The target is the YbaK/aminoacyl-tRNA synthetase-associated domain-containing protein from Sorangium cellulosum.

Target sequence: MGAAMADELVSHHVRGFARERPCDFESSDPGAVAGWLEGKLGYAVTVPAVSGARLLGARLCQIGETRTAALMYESGDKPLTVFVPPPGSDAATAARALAGRGVGCTRGPLGNAICARSVEQPVLAVAEVDVAALAPALGRP

Starting minibinder sequence: HRFRRWFIRLLRRRRRRFRRLARRFNIGDALEEFERYAELFEEAEADEEDEGEDEEDEIVRRLYELMMELEAAA

A model of the two together, with the target as the first chain:
């Protein structure tokens, strides 16, 4: 993953959670969140189950030139963002490259974890927990 | 909210780190600016409207940029 992409993901993660109301749409219901996102963005979003994390809702963000779904979770009282980029975007390409065949992780510029999964739908997760915790939480048994 | 407290704790940890680095590296101007924006964020809401584009997002964006600049200088 390039340094510019990692910086942009972590910037959106931090800026989102620093807001008084982080989510543009607050809901713990994955179906409601997916419906809202598809209505706003025009592409289908599957809300991943993340072990030990609670869905808070979603926000919209711009990564490069592309409007992108950001799913917001709480994991152990810490913020977690899962970006679900549209097909054909640079972020989707970065997710596939980082994920490889399963789940792949790197360290972000603030020492946070950035993990990707490309099975089903490419996603990029940014968390304040260690890579050792985030990778299994994002993976499937 | 509680994640605003999380962000304030992040700022405080970074401030301590950057003050230590300032003893070895010439980062005083960037550190002064970082501390100014951190104080603005911690003391009050900068925008009474609270909708759409707000001044707090610009403060947080600037803080993030300064953190990256300060980390790169070390």
């Amino acid at each position: 993953m390039g340094a510019a992409m990692a910086d942009e993901l972590v910037s959106h993660h931090v800026r989102g959670f620093a807001r008084e109301r982080p989510c543009d749409f607050e809901s713990s219901d994955p179906g409601a969140v997916a419906g809202w996102l598809e209505g706003k963005l025009g592409y289908a979003v599957t809300v991943p189950a993340v072990s030990g994390a609670r869905l808070l809702g979603a926000r919209l963000c711009q990564i490069g030139e592309t409007r992108t779904a950001a799913l917001m979770y709480e994991s152990g009282d810490k913020p977690l963002t899962v970006f679900v980029p549209p097909p054909g975007s640079d972020a989707a390409t970065a997710a596939r490259a980082l994920a490889g065949r399963g789940v792949g992780c790197t360290r972000g510029p603030l020492g946070n974890a950035i993990c990707a999964r490309s099975v089903e739908q490419p996603v990029l997760a940014v968390a304040e927990v260690d890579v050792a915790a985030l990778a299994p939480a994002l993976g499937r048994p | 909210h509680r994640f605003r407290r999380w962000f304030i704790r992040l700022l405080r940890r970074r401030r301590r780190r950057f003050r230590r680095l300032a003893r070895r590296f010439n980062i005083g101007d960037a550190l002064e600016e970082f501390e100014r924006y951190a104080e603005l964020f911690e003391e009050a809401e900068a925008d009474e409207e609270d909708e759409g584009e707000d001044e707090e997002d610009e403060i947080v964006r600037r803080l993030y940029e300064l953190m990256m600049e300060l980390e790169a200088a070390a």

All structures and binding effects described here are computed, and none is measured.

## Step 1: V60F and Y64N

The starting design is the first reference. In its third helix, V60 rests against target R15 and A18, while Y64 hydrogen-bonds to target D7 and lies against D7, V10, S11 and L110. The predicted effect of V60F with Y64N on binding is strongly unfavorable. The variant cannot be placed reliably on the target. Phenylalanine may crowd the target helix, or asparagine may be too short to replace the tyrosine ring.

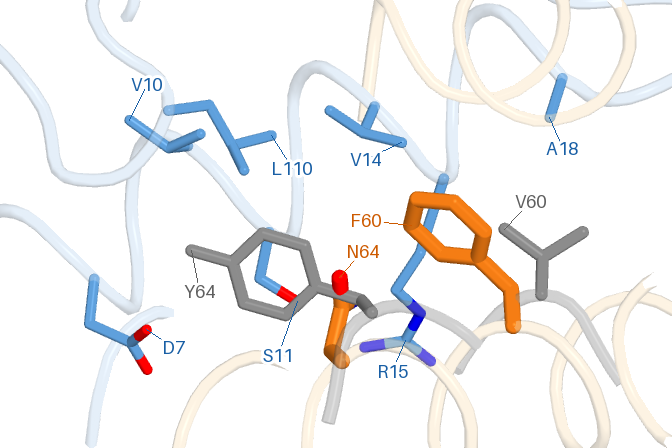
Y64N and V60F, laid onto the reference pose near target D7, S11, R15 and A18, with old side chains gray, new ones orange and target residues blue. The close-ups each come from a single predicted structure, whose polar contacts are dashed; some don't hold up in repeat predictions, and the text doesn't count them.

## Step 2: H1K and R61E

Binder H1, at the N-terminus, grazes target E20, and R61, in helix 3, grazes target R15. In terms of predicted binding, H1K with R61E is neither a gain nor a loss. K1 still only brushes E20. E61 forms a salt bridge with R15, but binder D57 loses its own, so one ion pair probably just replaces another. The reference stays.

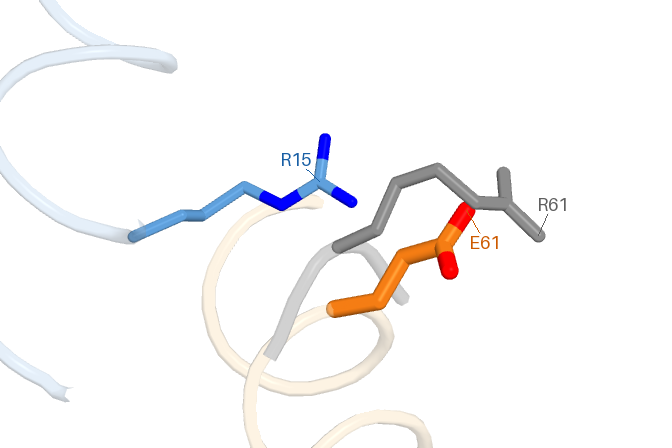
R61E beside target R15.

## Step 3: R61Q and M68Q

Binder R61 has only that light contact with target R15, whereas M68, further along helix 3, covers target P109 and L110. With R61Q and M68Q, the binder is expected to bind less readily. Q61 hydrogen-bonds to R15 and Q68 to target D7, but position 68 leaves the P109 and L110 loop, and binder R4 loses contact with target E20. Exposed hydrogen bonds may compensate poorly for lost nonpolar contact, since water can supply them too.

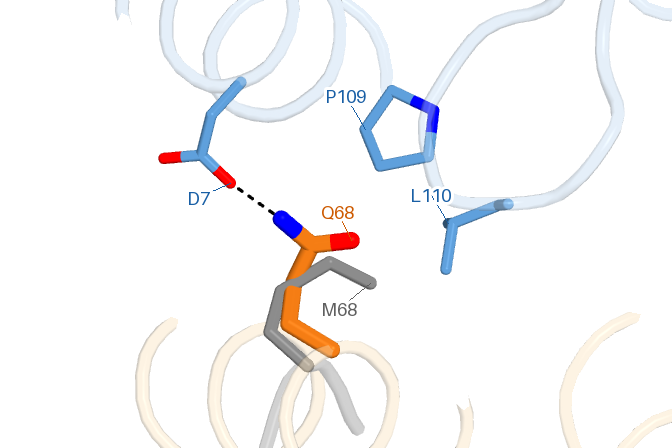
M68Q with target D7, P109 and L110.

## Step 4: F7Q and F41Y

Binder F7, in helix 1, sits against target V14 and A18, and F41, in helix 2, just reaches A18. Together, F7Q and F41Y greatly weaken predicted binding. No dependable pose emerges. Both substitutions bring polar groups toward a nonpolar patch, where burying them could be costly.

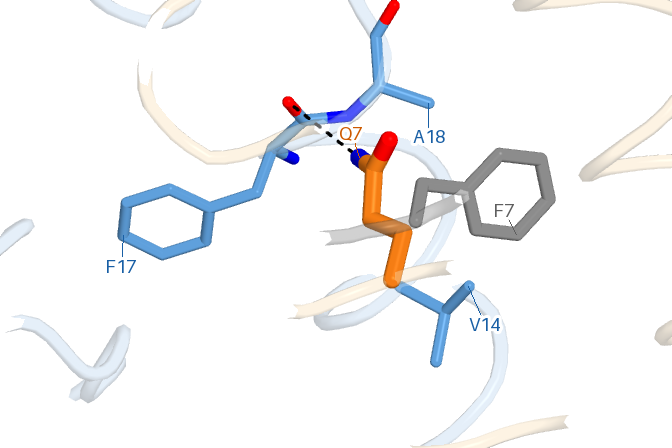
F7Q with target V14, F17 and A18.

## Step 5: H1S and F18Y

Binder H1 skims target E20, and F18, in helix 1, has no persistent target contact. For H1S with F18Y, the computed result is a gain in binding over the reference. S1 lightly touches target F17, R19, E20 and P22, while Y18 makes no lasting contact. The smaller serine may let the terminus settle closer, but such faint contacts explain little. This variant becomes the reference.

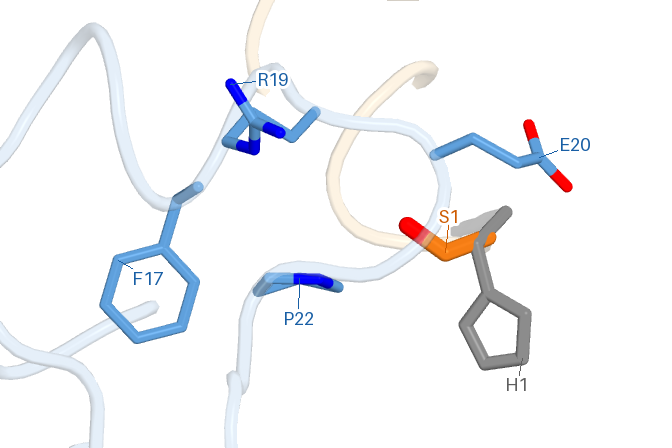
H1S with target F17, R19, E20 and P22.

## Step 6: F3E and V60I

Binder F3, in helix 1, nestles among target F17, L56, E74 and P79, and V60 meets target R15 and A18. The model says F3E with V60I weakens the interface. I60 keeps valine's partners, but E3 abandons all four of its own for target P22. The salt bridges from binder E53 to target R19 and from D57 to R15 also disappear. A likely cause is that a carboxylate suits a largely nonpolar pocket poorly, especially beside acidic E74.

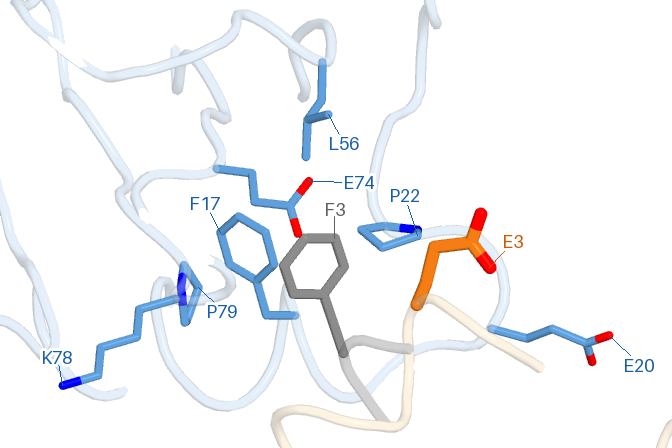
F3E with target F17, P22, L56, E74 and P79.

## Step 7: F3I and W6N

Binder F3 occupies that same pocket, and W6, one turn away, spans target V14, F17, P79 and E128. F3I with W6N has a strongly unfavorable effect on modelled binding. The binder's position becomes uncertain. Removing two neighboring aromatic side chains probably leaves too little surface to cover target F17 and P79.

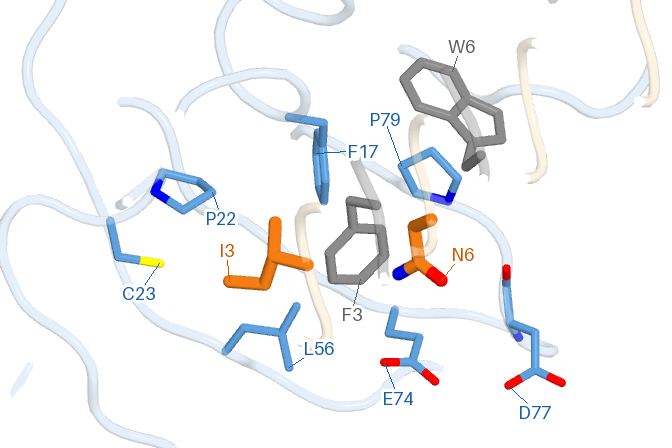
F3I and W6N with target F17, L56, E74 and P79.

## Step 8: R14W and D57W

Binder R14, in helix 1, leans on target L110, and D57, in helix 3, forms a salt bridge with target R15. For predicted binding, R14W with D57W falls far behind the reference. There is no trustworthy complex to inspect. Tryptophan cannot keep the salt bridge, and either large ring may be hard to accommodate.

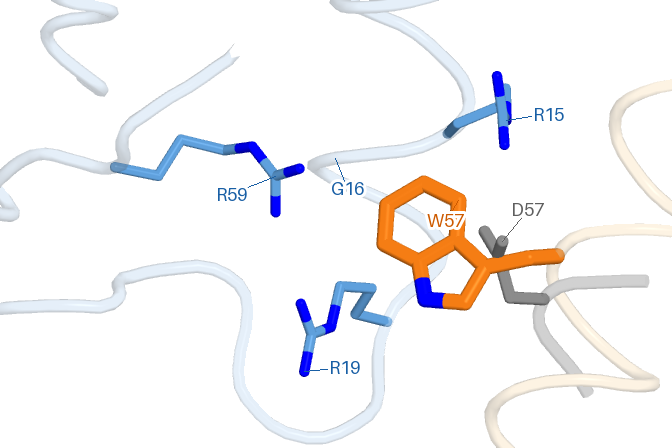
D57W with target R15, G16, R19 and R59.

## Step 9: M68L and E71F

Near the end of helix 3, binder M68 contacts target P109 and L110, and E71 brushes P109. Carrying M68L and E71F, the binder is predicted to bind far less readily. It finds no well-defined pose. Both new residues are hydrophobic, so that property alone seems insufficient here; methionine's flexible, unbranched shape may matter.

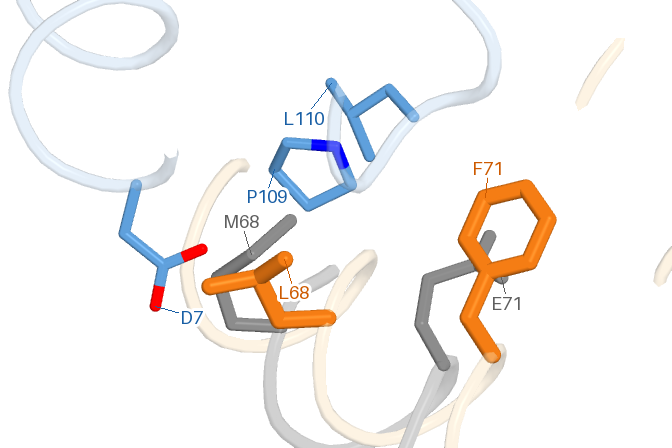
M68L and E71F with target D7, P109 and L110.

## Step 10: E53D and M67Y

In helix 3, binder E53 makes a salt bridge with target R19, and M67 rests against target L110. E53D with M67Y sharply weakens computed binding. The docking arrangement is left unresolved. Aspartate keeps the charge but may lack the reach, while tyrosine may be too bulky beside L110.

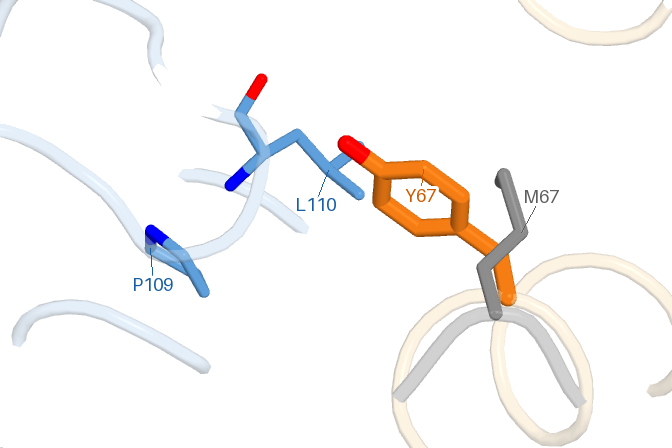
M67Y, laid onto the reference pose, with target P109 and L110.

## Step 11: F7M and D50S

Binder F7 covers target V14 and A18, while D50 lies in a loop with no stable target contact. When F7M with D50S is examined, the result is a predicted loss of binding relative to the reference. M7 reaches the same two residues and S50 stays clear of the target, but binder R4 loses contact with target R19. Methionine may fill the patch less well than a flat ring, though an indirect effect of D50S remains possible.

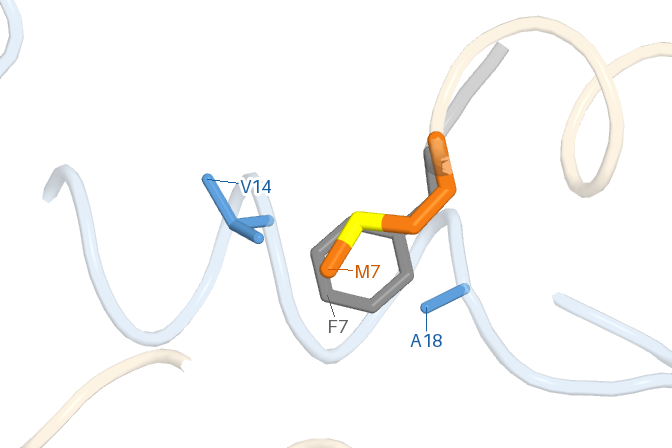
F7M with target V14 and A18.

## Step 12: R61F and E71Y

In the reference, binder R61 lies along target R15, and E71 just reaches target P109. According to the model, R61F with E71Y weakens the interface severely. No pose is reliable enough to show why. As in step 8, aromatic rings replace two charged residues, and these positions may prefer flexible, water-friendly side chains.

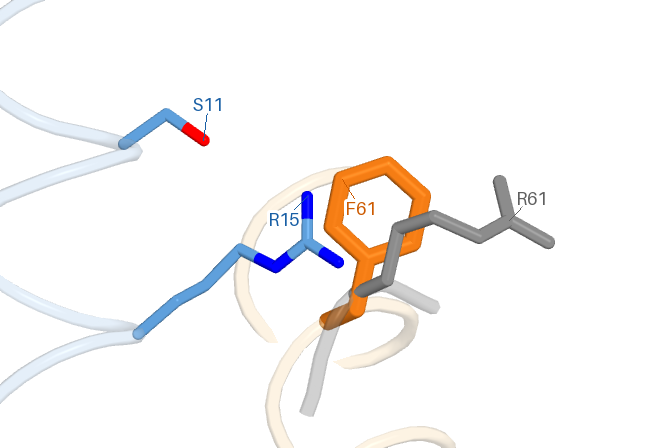
R61F with target S11 and R15.

## Step 13: S1A and Y64H

Binder S1 lightly touches target F17, R19, E20 and P22. Y64 hydrogen-bonds to both the side chain and backbone of target D7, and contacts V10, S11 and L110. The expected effect of S1A with Y64H on binding is unfavorable. A1 has no consistent contact, and H64 retains only V10 and S11. Histidine probably cannot reach as far as tyrosine's hydroxyl, which also fits the result with asparagine in step 1.

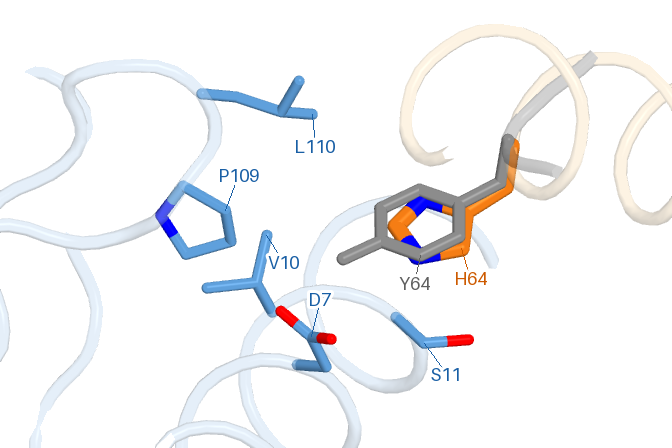
Y64H with target D7, V10, S11 and L110.

## Step 14: F7L and V60A

Binder F7 contacts target V14 and A18, and V60 contacts target R15 and A18. In predicted binding, F7L with V60A is a setback from the reference. L7 keeps both partners, but A60 loses A18, which binder F41 now meets. Binder W6 also slips off target V14 and F17. Shrinking two side chains around A18 plausibly disturbs the fit of the neighboring tryptophan.

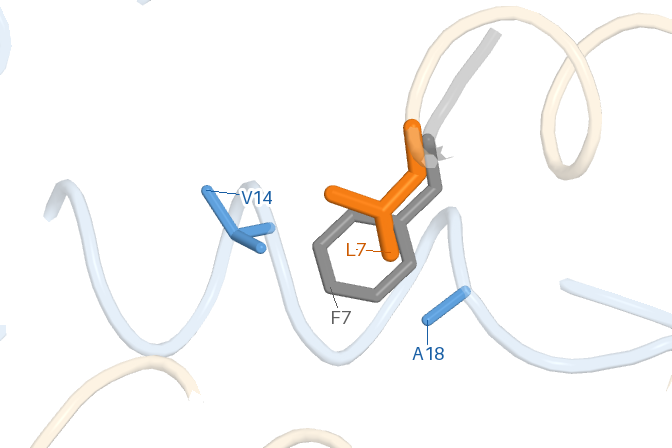
F7L with target V14 and A18.

## Step 15: R4M and V60I

Binder R4, in helix 1, runs along target A18, R19 and E20 and forms a salt bridge with E20, while V60 touches target R15 and A18. With R4M and V60I, the binder is predicted to bind more readily. M4 contacts only E20, and I60 adds target R19 to valine's partners. Binder R2 gains a salt bridge with target D77, S1 settles against E20 and E56 against R19, although D57 loses its bridge to R15.

Closer packing around R19 and E20 may outweigh the lost ion pairs. Neither substitution can take sole credit, and V60I also appeared in the weaker variant of step 6. This design becomes the reference.

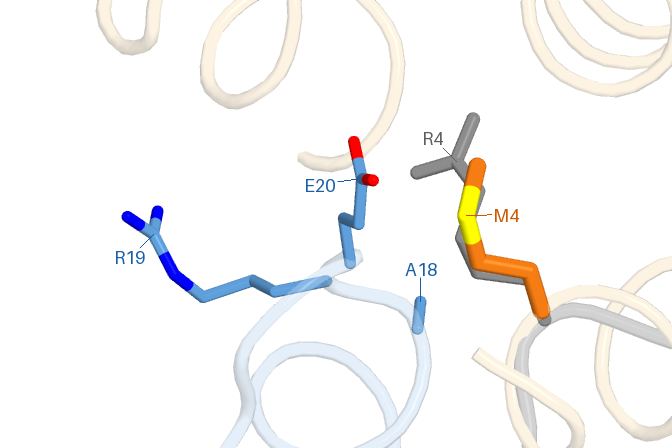
R4M with target A18, R19 and E20.

## Step 16: E39A and F41Y

In helix 2, binder E39 makes no regular target contact, and F41 grazes target A18. E39A with F41Y greatly reduces modelled binding. The complex has no convincing arrangement. F41Y, shared with step 4, is the likelier cause, perhaps because its hydroxyl lacks room or a partner.

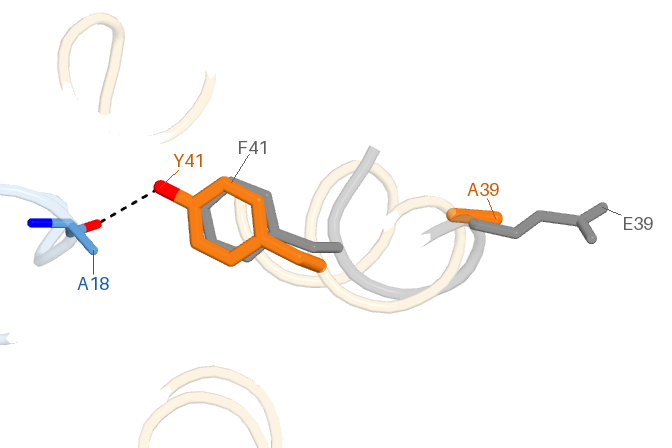
F41Y and E39A, with target A18.

## Step 17: F41Y and A44H

Binder F41 has its slight contact with target A18, and A44, also in helix 2, has no lasting one. For F41Y with A44H, the computed result is a large loss of binding. Again the binder cannot be positioned with confidence. F41Y is never tested alone, but three large losses with different partners suggest that its hydroxyl disrupts the interface or the binder's own packing.

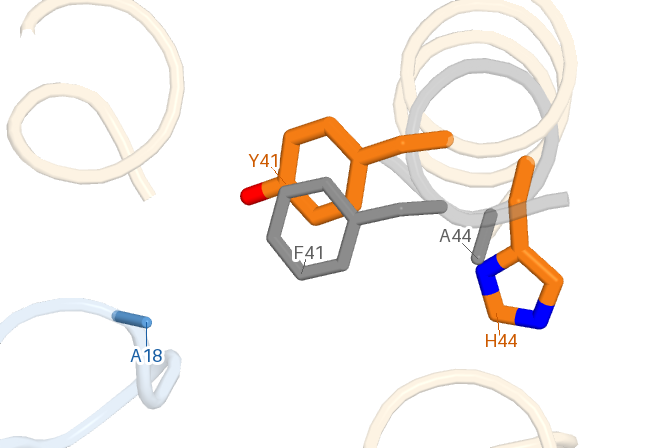
F41Y and A44H, with target A18.

## Step 18: R16E and D47G

Neither binder R16, in helix 1, nor D47, in a loop, is in sustained contact with the target. The model says R16E with D47G leaves the interface about as strong as before. Both new residues stay off the target, which probably explains the tolerance. Binder R14 gains contact and a backbone hydrogen bond with target L110, while R2 loses its bridge to target D77. The reference stays.

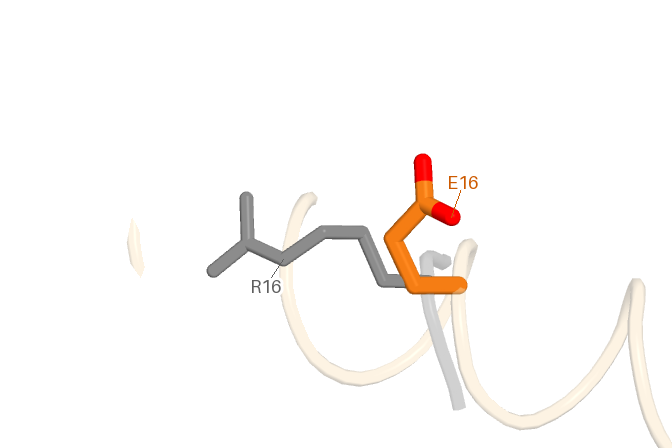
R16E, with no target residue close enough to be drawn.

## What the target wants

The best design is that of step 15, carrying H1S, R4M, F18Y and V60I. Its interface is modelled with confidence, and its predicted binding is far better than that of the starting design.

Final sequence: SRFMRWFIRLLRRRRRRYRRLARRFNIGDALEEFERYAELFEEAEADEEDEGEDEEDEIIRRLYELMMELEAAA

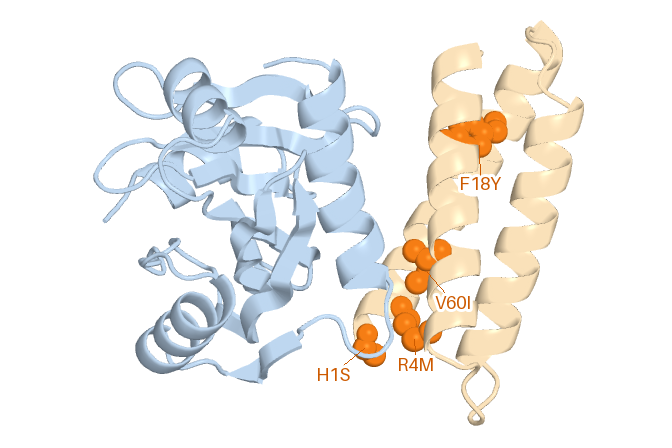
The final complex, with the target pale blue, the binder pale orange and side chains that differ from the start as orange spheres.

Because substitutions come in pairs, preferences at single positions are inferences. In binder helix 1, the predictions favor aromatic F3, W6 and F7 over the largely nonpolar surface formed by target V14, F17, A18, L56 and P79. They also favor a small serine at position 1 and methionine at 4, beside target E20.

In helix 3, they favor a medium-sized branched residue at 60 against target R15, A18 and R19, tyrosine at 64 to reach target D7, and flexible methionines at 67 and 68 against the P109 and L110 loop. Complementary charges border this core: binder R2 pairs with target E74 and D77, and binder E53 and D57 with target R19.

The predictions argue against smaller or polar replacements for the aromatic anchors, tyrosine at 41, and bulky rings at 14, 57, 60, 61, 67 or 71. They give little reason to trade well-fitted nonpolar contact for an extra exposed hydrogen bond.